# Nanobody variants against a Betaproteobacteria acyl-CoA thioesterase

Target, acyl-CoA thioesterase: MSTPKLKHIYELMITFGDCDPAGIVFYPNFYRFIDRTFHDWLRVWGSHDALASRVDGLALGLIDSGAQFHHVVRDGDKLRIELYTTDWRNKTFKLEYRAFIEETLCLTAFEVRGLFQLFNGQVKAAEISALKKLIDP

Starting nanobody (both chains numbered sequentially): EVKLVESGGGLVQPGGSLRLSCAASGSDPFLVLMGWYRQTPGKQRDLVADIFSYGRTNYGDSVKGRFTISRDNTKNTVYLQMNSLKPEDTAVYYCYGRSSSGRKYWGQGTQVTVSS

Here is the predicted structure of the unmutated complex.
């Protein structure tokens, strides 16, 4: 296992529409927030699709994801999401997310992603060494 | 460990310009994020601008269009070009950084004073 490396920080203001009737963030919206964080990072290379094309891929596809919720987040909170990469393997890598209000840890989450290419009409997972060189030099 | 050293502060007339520099040094001086915060007496530190090692920038609303942040990754140095300075820009400017492990670093601050 490798040590996680900080790659990106994304901030957003939580609004009324992000919350459920109890006044806290409706939990599926956290997945939208971490997805926004991932794609905001990929803007360095233009877009997800532009980066994928650089390595002959259709997508940096999601294989697995999960989250743990440590502290409620409410309308008006400024949420800071830190993105880390780790566990670079032959065909997959792991992203870890930590979300804070100031210094309070509110959520931890992960994604496992691979690089998917079209080969003889079939979508297959590919080795990710070329991708790693671009996004984790 | 990383040490941040600011330079370039001083006294300037309204409408003038200043360029701040901040160099990171130490055993592992690379910082994923470098930038500047500023503080006036009695107030919290406010973001002025920051820049990731890969080039993405953020600016505080009050400085957009007047200030430009840049960095030289080979020198581990961040720069802030401050143009069209106003009395409201008077503050202590602090260099700030985040390492690859997520650790936070602050400089000791440099005074910028905009006065006629």
């Amino acid at each position: 296992m490798s040590t996680p490396k900080l790659k990106h920080i994304y901030e957003l203001m939580i609004t009324f529409g992000d919350c459920d009737p109890a006044g806290i963030v409706f939990y599926p919206n956290f997945y939208r927030f971490i997805d926004r964080t991932f794609h905001d990072w990929l803007r360095v290379w233009g877009s997800h699709d532009a980066l994928a094309s650089r390595v002959d891929g259709l997508a940096l596809g999601l294989i697995d994801s999960g989250a743990q919720f440590h502290h409620v987040v409410r309308d008006g909170d400024k949420l800071r999401i830190e993105l880390y990469t780790t566990d670079w393997r032959n065909k997959t890598f792991k992203l870890e997310y930590r979300a804070f209000i100031e210094e309070t840890l509110c959520l931890t989450a992960f994604e496992v992603r691979g690089l998917f290419q079209l080969f003889n009409g079939q979508v297959k997972a590919a080795e990710i060494s070329a991708l790693k060189k671009l996004i984790d030099p | 460990e990383v040490k941040l050293v600011e330079s370039g502060g001083g006294l300037v007339q309204p409408g003038g310009s200043l360029r701040l520099s901040c160099a990171a040094s130490g055993s592992d001086p690379f910082l994923v994020l470098m930038g500047w915060y500023r503080q006036t007496p009695g107030k919290q530190r406010d973001l002025v601008a920051d820049i990731f090692s890969y080039g993405r920038t953020n600016y505080g609303d009050s400085v957009k269009g007047r200030f430009t942040i840049s960095r030289d990754n080979t020198k581990n140095t961040v720069y802030l070009q401050m143009n069209s300075l106003k009395p409201e820009d008077t503050a202590v400017y602090y260099c700030y950084g985040r390492s690859s492990s997520g650790r936070k670093y602050w400089g000791q601050g440099t005074q910028v004073t905009v006065s006629s």

All structures and effects on binding are computed predictions, not measurements.

## CDR3 and the tip of CDR2

Trial 1 makes S99D/G102Y in the binder's CDR3, where both original residues graze target L6 and G102 also brushes Y84. In the presence of these swaps, predicted binding is greatly diminished. The model cannot place the variant reliably. Either the added charge or the ring may disturb the loop.

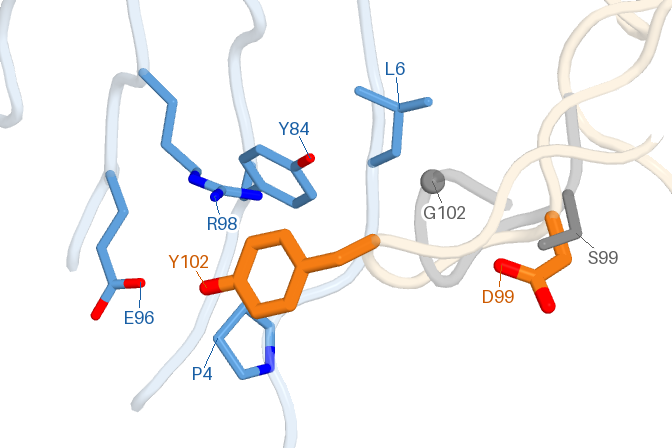
G102Y and S99D near target L6 and Y84, with old side chains gray, new ones orange and target residues blue. Here and below, any dashes link polar atoms that lie close in one sampled model; the text counts only contacts that most of the models share.

Trial 2 makes Y54V/S100W. Binder Y54 hydrogen-bonds to target H8 and the K7 backbone and rests against V44, while S100 forms a backbone-to-backbone hydrogen bond with target L6. With both swaps, the binder is expected to bind far worse. No dependable pose emerges. Valine lacks tyrosine's reach and hydroxyl, though tryptophan's bulk could also be responsible.

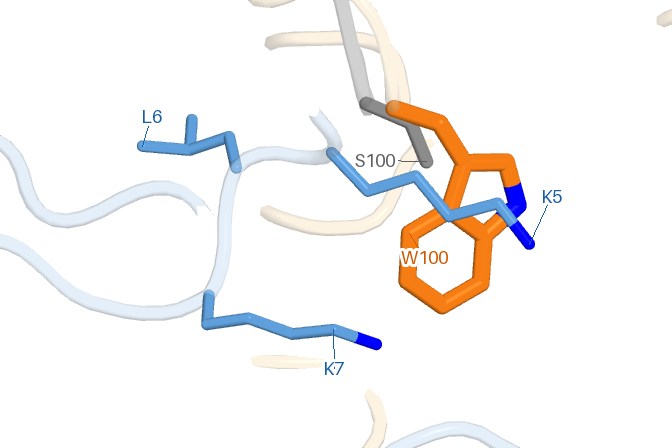
S100W beside target K5, L6 and K7.

Trial 3 makes R98Y in CDR3. The binder's arginine lies against target L6 and I9 and forms a salt bridge with E82, but sits near the positive R80. The prediction is enhanced binding, and this variant becomes the current lead. Tyrosine keeps both hydrophobic contacts and gives up both charge interactions. A neutral ring against this nonpolar patch, free of repulsion from R80, apparently outweighs the salt bridge.

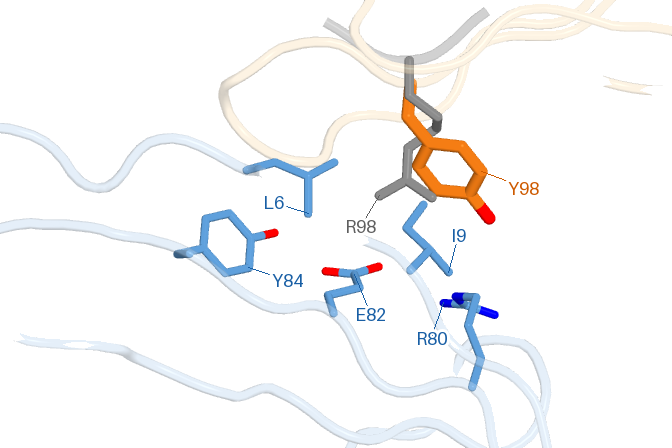
R98Y among target L6, I9, R80, E82 and Y84.

Trial 4 makes R56S/S99D. Binder R56, in CDR2, holds the target's helical D40 through a salt bridge and a hydrogen bond to its backbone, while S99 grazes L6. For this pair, predicted binding is much lower than for the current lead. S56 has no stable contact, and D99 still only grazes L6. Losing the D40 anchor is a plausible cause, but S99D may contribute.

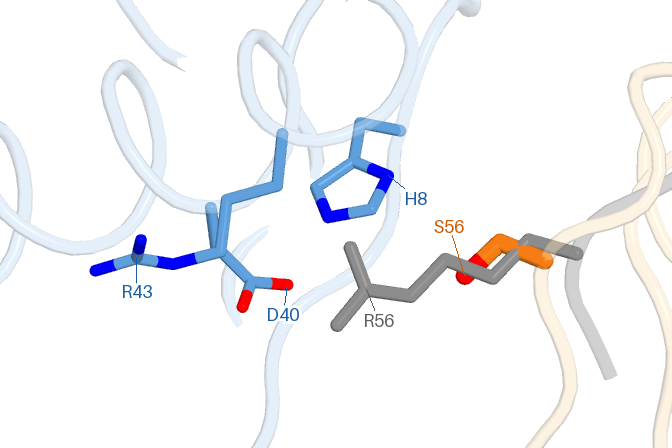
R56S near target H8, D40 and R43.

Trial 5 makes Y54G/G102S. In the current lead, Y54 hydrogen-bonds to target H8 and contacts V44, and G102 lightly touches target L6, E82 and Y84. With these swaps present, modelled binding is sharply diminished. The complex has no reliable arrangement. Glycine removes a side chain that spans the target's strand and helix, although its effect cannot be separated from the serine's.

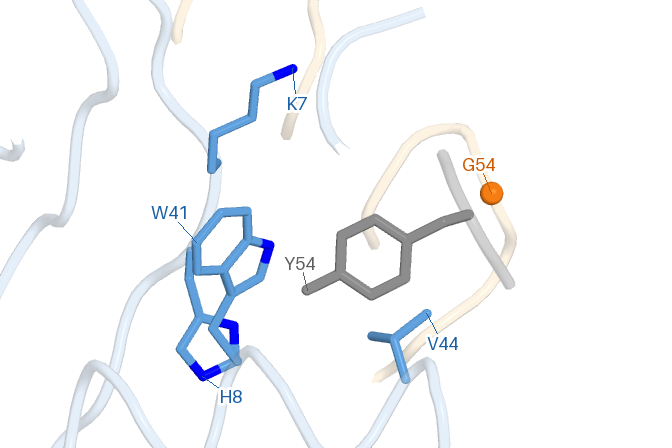
Y54G near target K7, H8, W41 and V44.

## CDR3 and CDR1 along the target's strands

Trial 6 makes G102L alone, replacing the binder glycine that skims target L6, E82 and Y84. If this swap is made, the binder is predicted to bind far worse. No credible pose is found. The site may have little room for a side chain, or the loop may need a backbone shape that favors glycine.

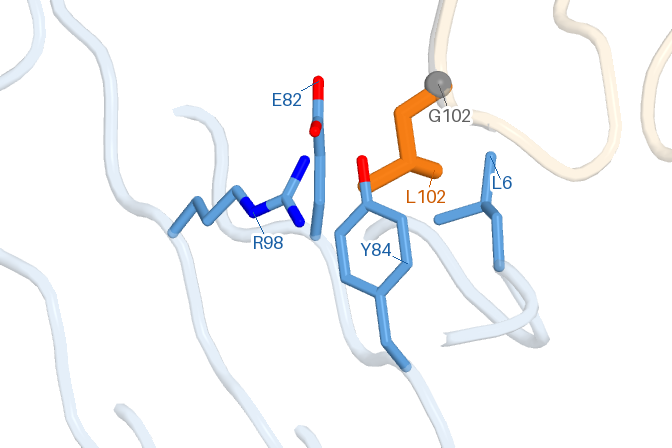
G102L, overlaid on the earlier design's pose, near target L6, E82 and Y84.

Trial 7 makes S99F/G102S. Both original binder residues brush target L6, and G102 also borders E82 and Y84. The computed effect is a large reduction in binding. The variant's placement is uncertain, so there are no new contacts to interpret. A ring at 99 or the loss of glycine at 102 could reshape CDR3.

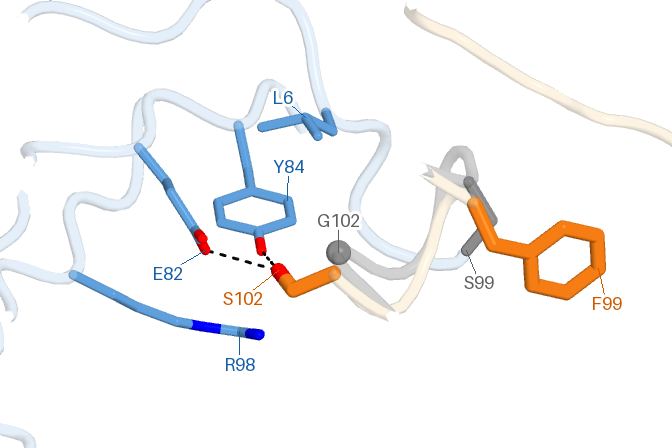
G102S and S99F near target L6, E82 and Y84.

Trial 8 makes Y98R/S99T. Binder Y98 covers target L6 and I9, while S99 makes marginal contact with L6. For these swaps, expected binding is much lower. The restored arginine regains the E82 salt bridge and touches L6 but no longer I9, and T99 remains marginal. This agrees with a preference for tyrosine at 98, though the branched threonine may add its own cost.

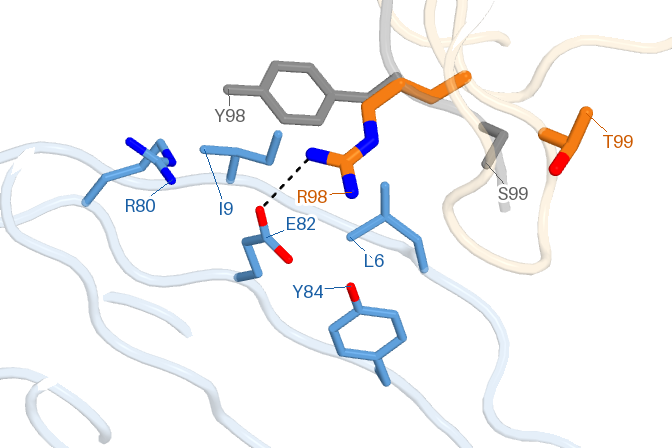
Y98R and S99T near target L6, I9, R80 and E82.

Trial 9 makes L33W/S101H. Binder L33, in CDR1, just reaches target I9, and S101 just reaches the target's Y84 and R98. In their presence, the two swaps leave predicted binding greatly diminished. The model settles on no trustworthy pose. Both enlarge a side chain, so crowding at either site is possible.

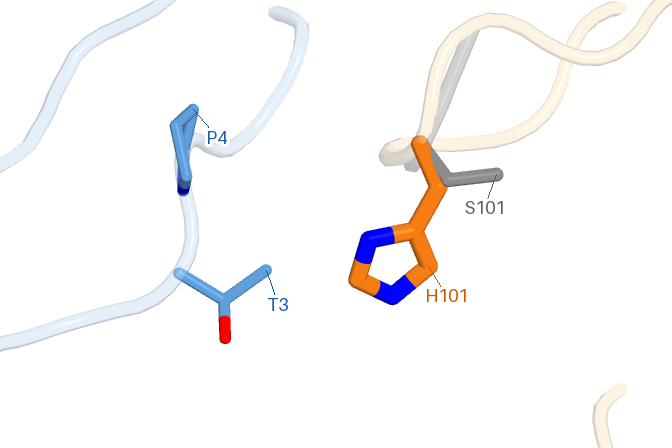
S101H, overlaid on the earlier design's pose, near target T3 and P4.

Trial 10 makes D28N/S100E. Binder D28, in CDR1, has no lasting target contact, and S100 pairs its backbone with that of target L6. With both swaps made, the binder is expected to bind better, and they join R98Y in the current lead. E100 keeps the backbone bond and now lies against target K5, while N28 still makes no stable contact. A longer, acidic side chain plausibly suits the lysine, although no salt bridge appears and neither swap is tested alone.

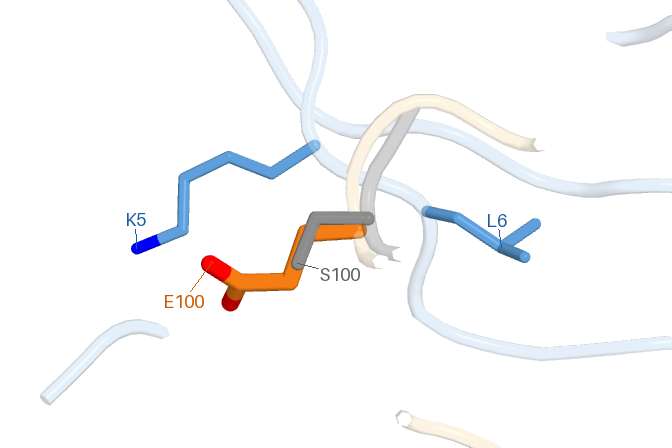
S100E beside target K5 and L6.

Trial 11 makes G102A, at the binder glycine that now grazes target L6 and Y84. The prediction is reduced binding relative to the new lead. The alanine presses against Y84, yet the added contact brings no net benefit. That even a methyl group is costly supports a tight space or a need for glycine's backbone freedom.

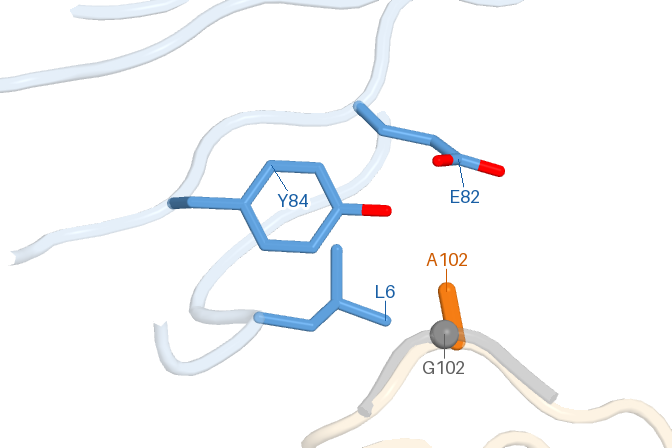
G102A near target L6, E82 and Y84.

## Around target H8 and I9, and the CDR3 flank

Trial 12 makes F52S in CDR2, where the binder's phenylalanine sits against target H8 and I9. For this swap, modelled binding is far lower. The serine holds no consistent contact with the target. It is probably too short and polar to replace the ring's nonpolar surface.

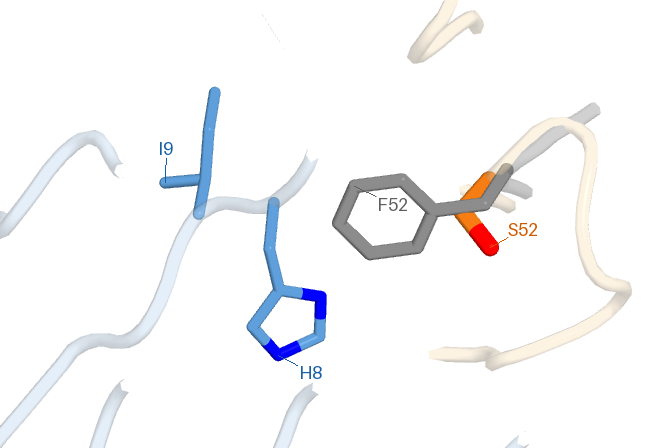
F52S opposite target H8 and I9.

Trial 13 makes V32M/F52I. Binder V32, in CDR1, contacts target L6 and K7, next to F52 on H8 and I9. In the presence of this pair, computed binding is severely diminished. No well-defined pose results. Both replacements are hydrophobic, which suggests that shape matters at one or both positions.

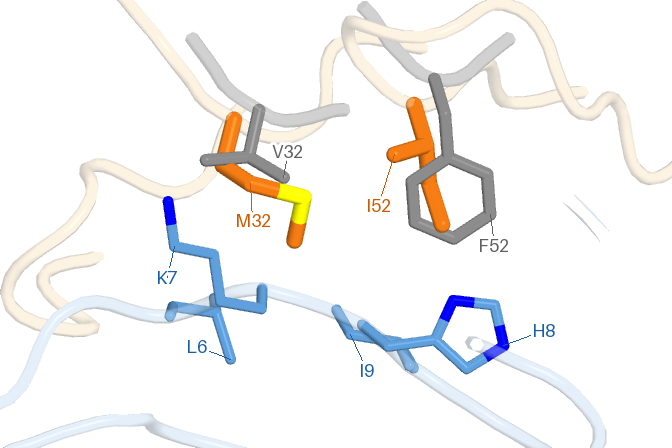
V32M and F52I along target L6, K7, H8 and I9.

Trial 14 makes L33F/F52W. Binder L33 grazes target I9, and F52 covers H8 and I9. If both are enlarged, the binder is predicted to bind much worse. F33 now presses on I9 and W52 spreads from target L6 through I9, but binder Y54 loses its hydrogen bond to H8. The larger rings may shift the binder enough to disturb this neighboring contact.

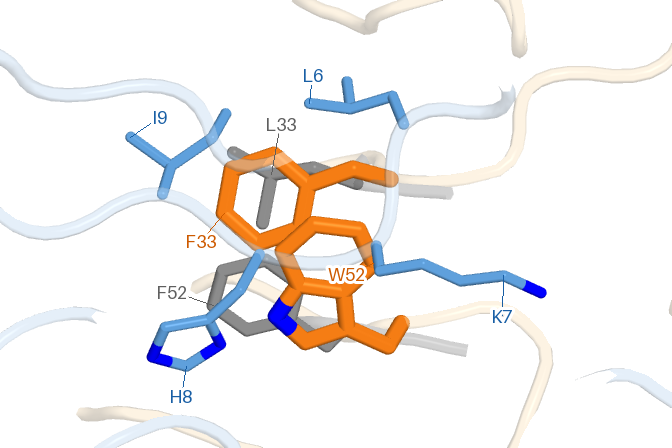
F52W and L33F along target L6, K7, H8 and I9.

Trial 15 makes L33M/K104L. Binder L33 has only slight contact with target I9, while K104, in CDR3, forms a salt bridge with target E103 and lies near the like-charged R80. The expected result is reduced binding. M33 fits against I9, and L104 loses steady contact with the target. The forfeited salt bridge may outweigh any relief from R80, or methionine may itself be unfavorable.

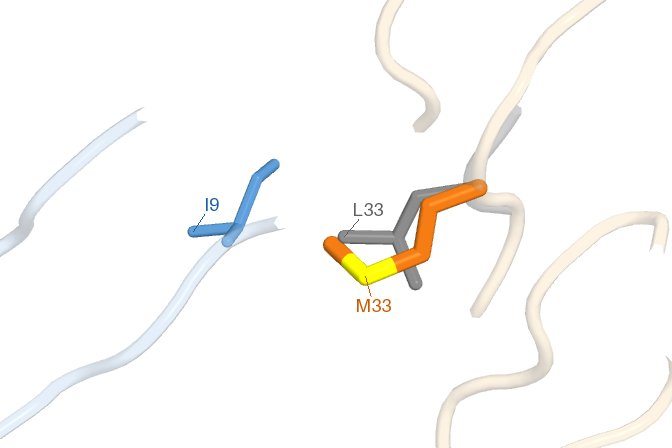
L33M beside target I9.

Trial 16 makes F52Y/G102R. Binder F52 rests on target H8 and I9, and G102 skims L6 and Y84. For this combination, predicted binding is far lower. The binder cannot be positioned with confidence. The arginine could suffice as an explanation, given the earlier single swaps at 102, so the effect of the hydroxyl at 52 remains unresolved.

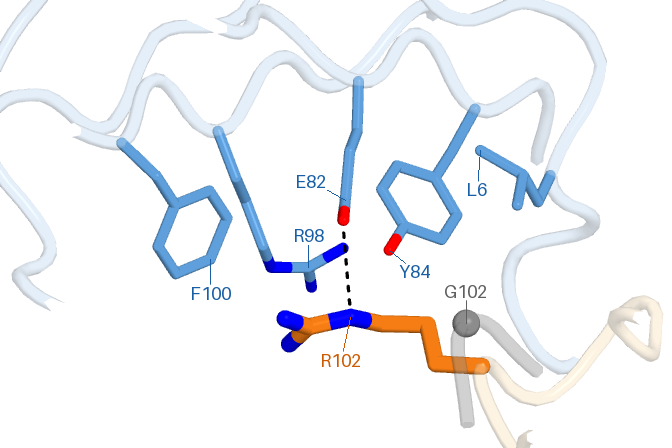
G102R near target L6, E82, Y84, R98 and F100.

Trial 17 makes L33F alone, at the binder leucine that brushes target I9. With this swap present, modelled binding is greatly diminished. The phenylalanine makes fuller contact with I9, so the contacts do not explain the decline. The result also means that F52W need not be the cause of the loss in trial 14.

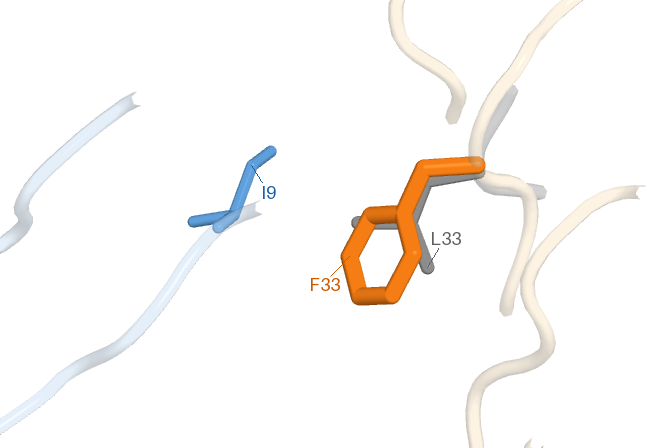
L33F beside target I9.

## The complete interface

The best design overall comes from trial 10 and carries D28N/R98Y/S100E. It is predicted to bind far better than the starting nanobody, with moderate confidence in the modelled interface.

Final sequence: EVKLVESGGGLVQPGGSLRLSCAASGSNPFLVLMGWYRQTPGKQRDLVADIFSYGRTNYGDSVKGRFTISRDNTKNTVYLQMNSLKPEDTAVYYCYGYSESGRKYWGQGTQVTVSS

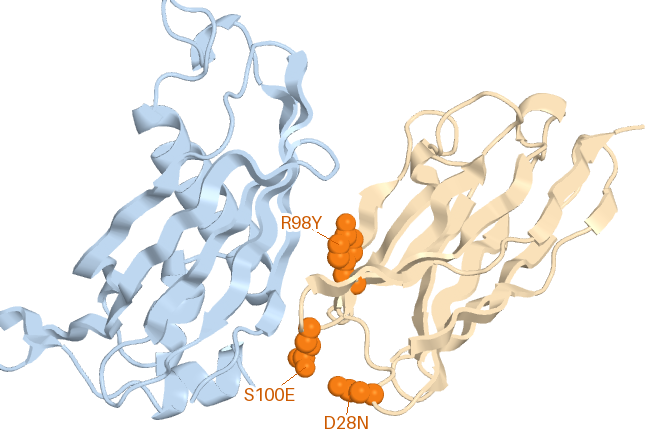
The final complex, with the target pale blue, the binder pale orange and the side chains changed by D28N/R98Y/S100E as orange spheres.

The predictions favor a binder that covers the target's strand from K5 to I9. Binder F52 supplies an aromatic ring against H8 and I9, Y98 a neutral ring against L6 and I9, and V32 a compact hydrophobic group against L6 and K7. Binder E100 pairs its backbone with L6 and lays a long acidic side chain against K5, although its benefit is seen only together with D28N.

Around this strand, the favored design retains a tyrosine at binder position 54 for target H8 and V44, an arginine at 56 for D40, and a lysine at 104 for E103. These roles are less certain, because each position is changed only alongside another.

The predictions argue against replacing binder G102, shrinking F52 to serine, putting a ring at 33, or placing arginine at 98 near target R80. Every variant altered at binder S99 also fares worse, though always with a second swap. Added contact alone is a poor guide here, since both A102 and F33 touch the target more and lower predicted binding.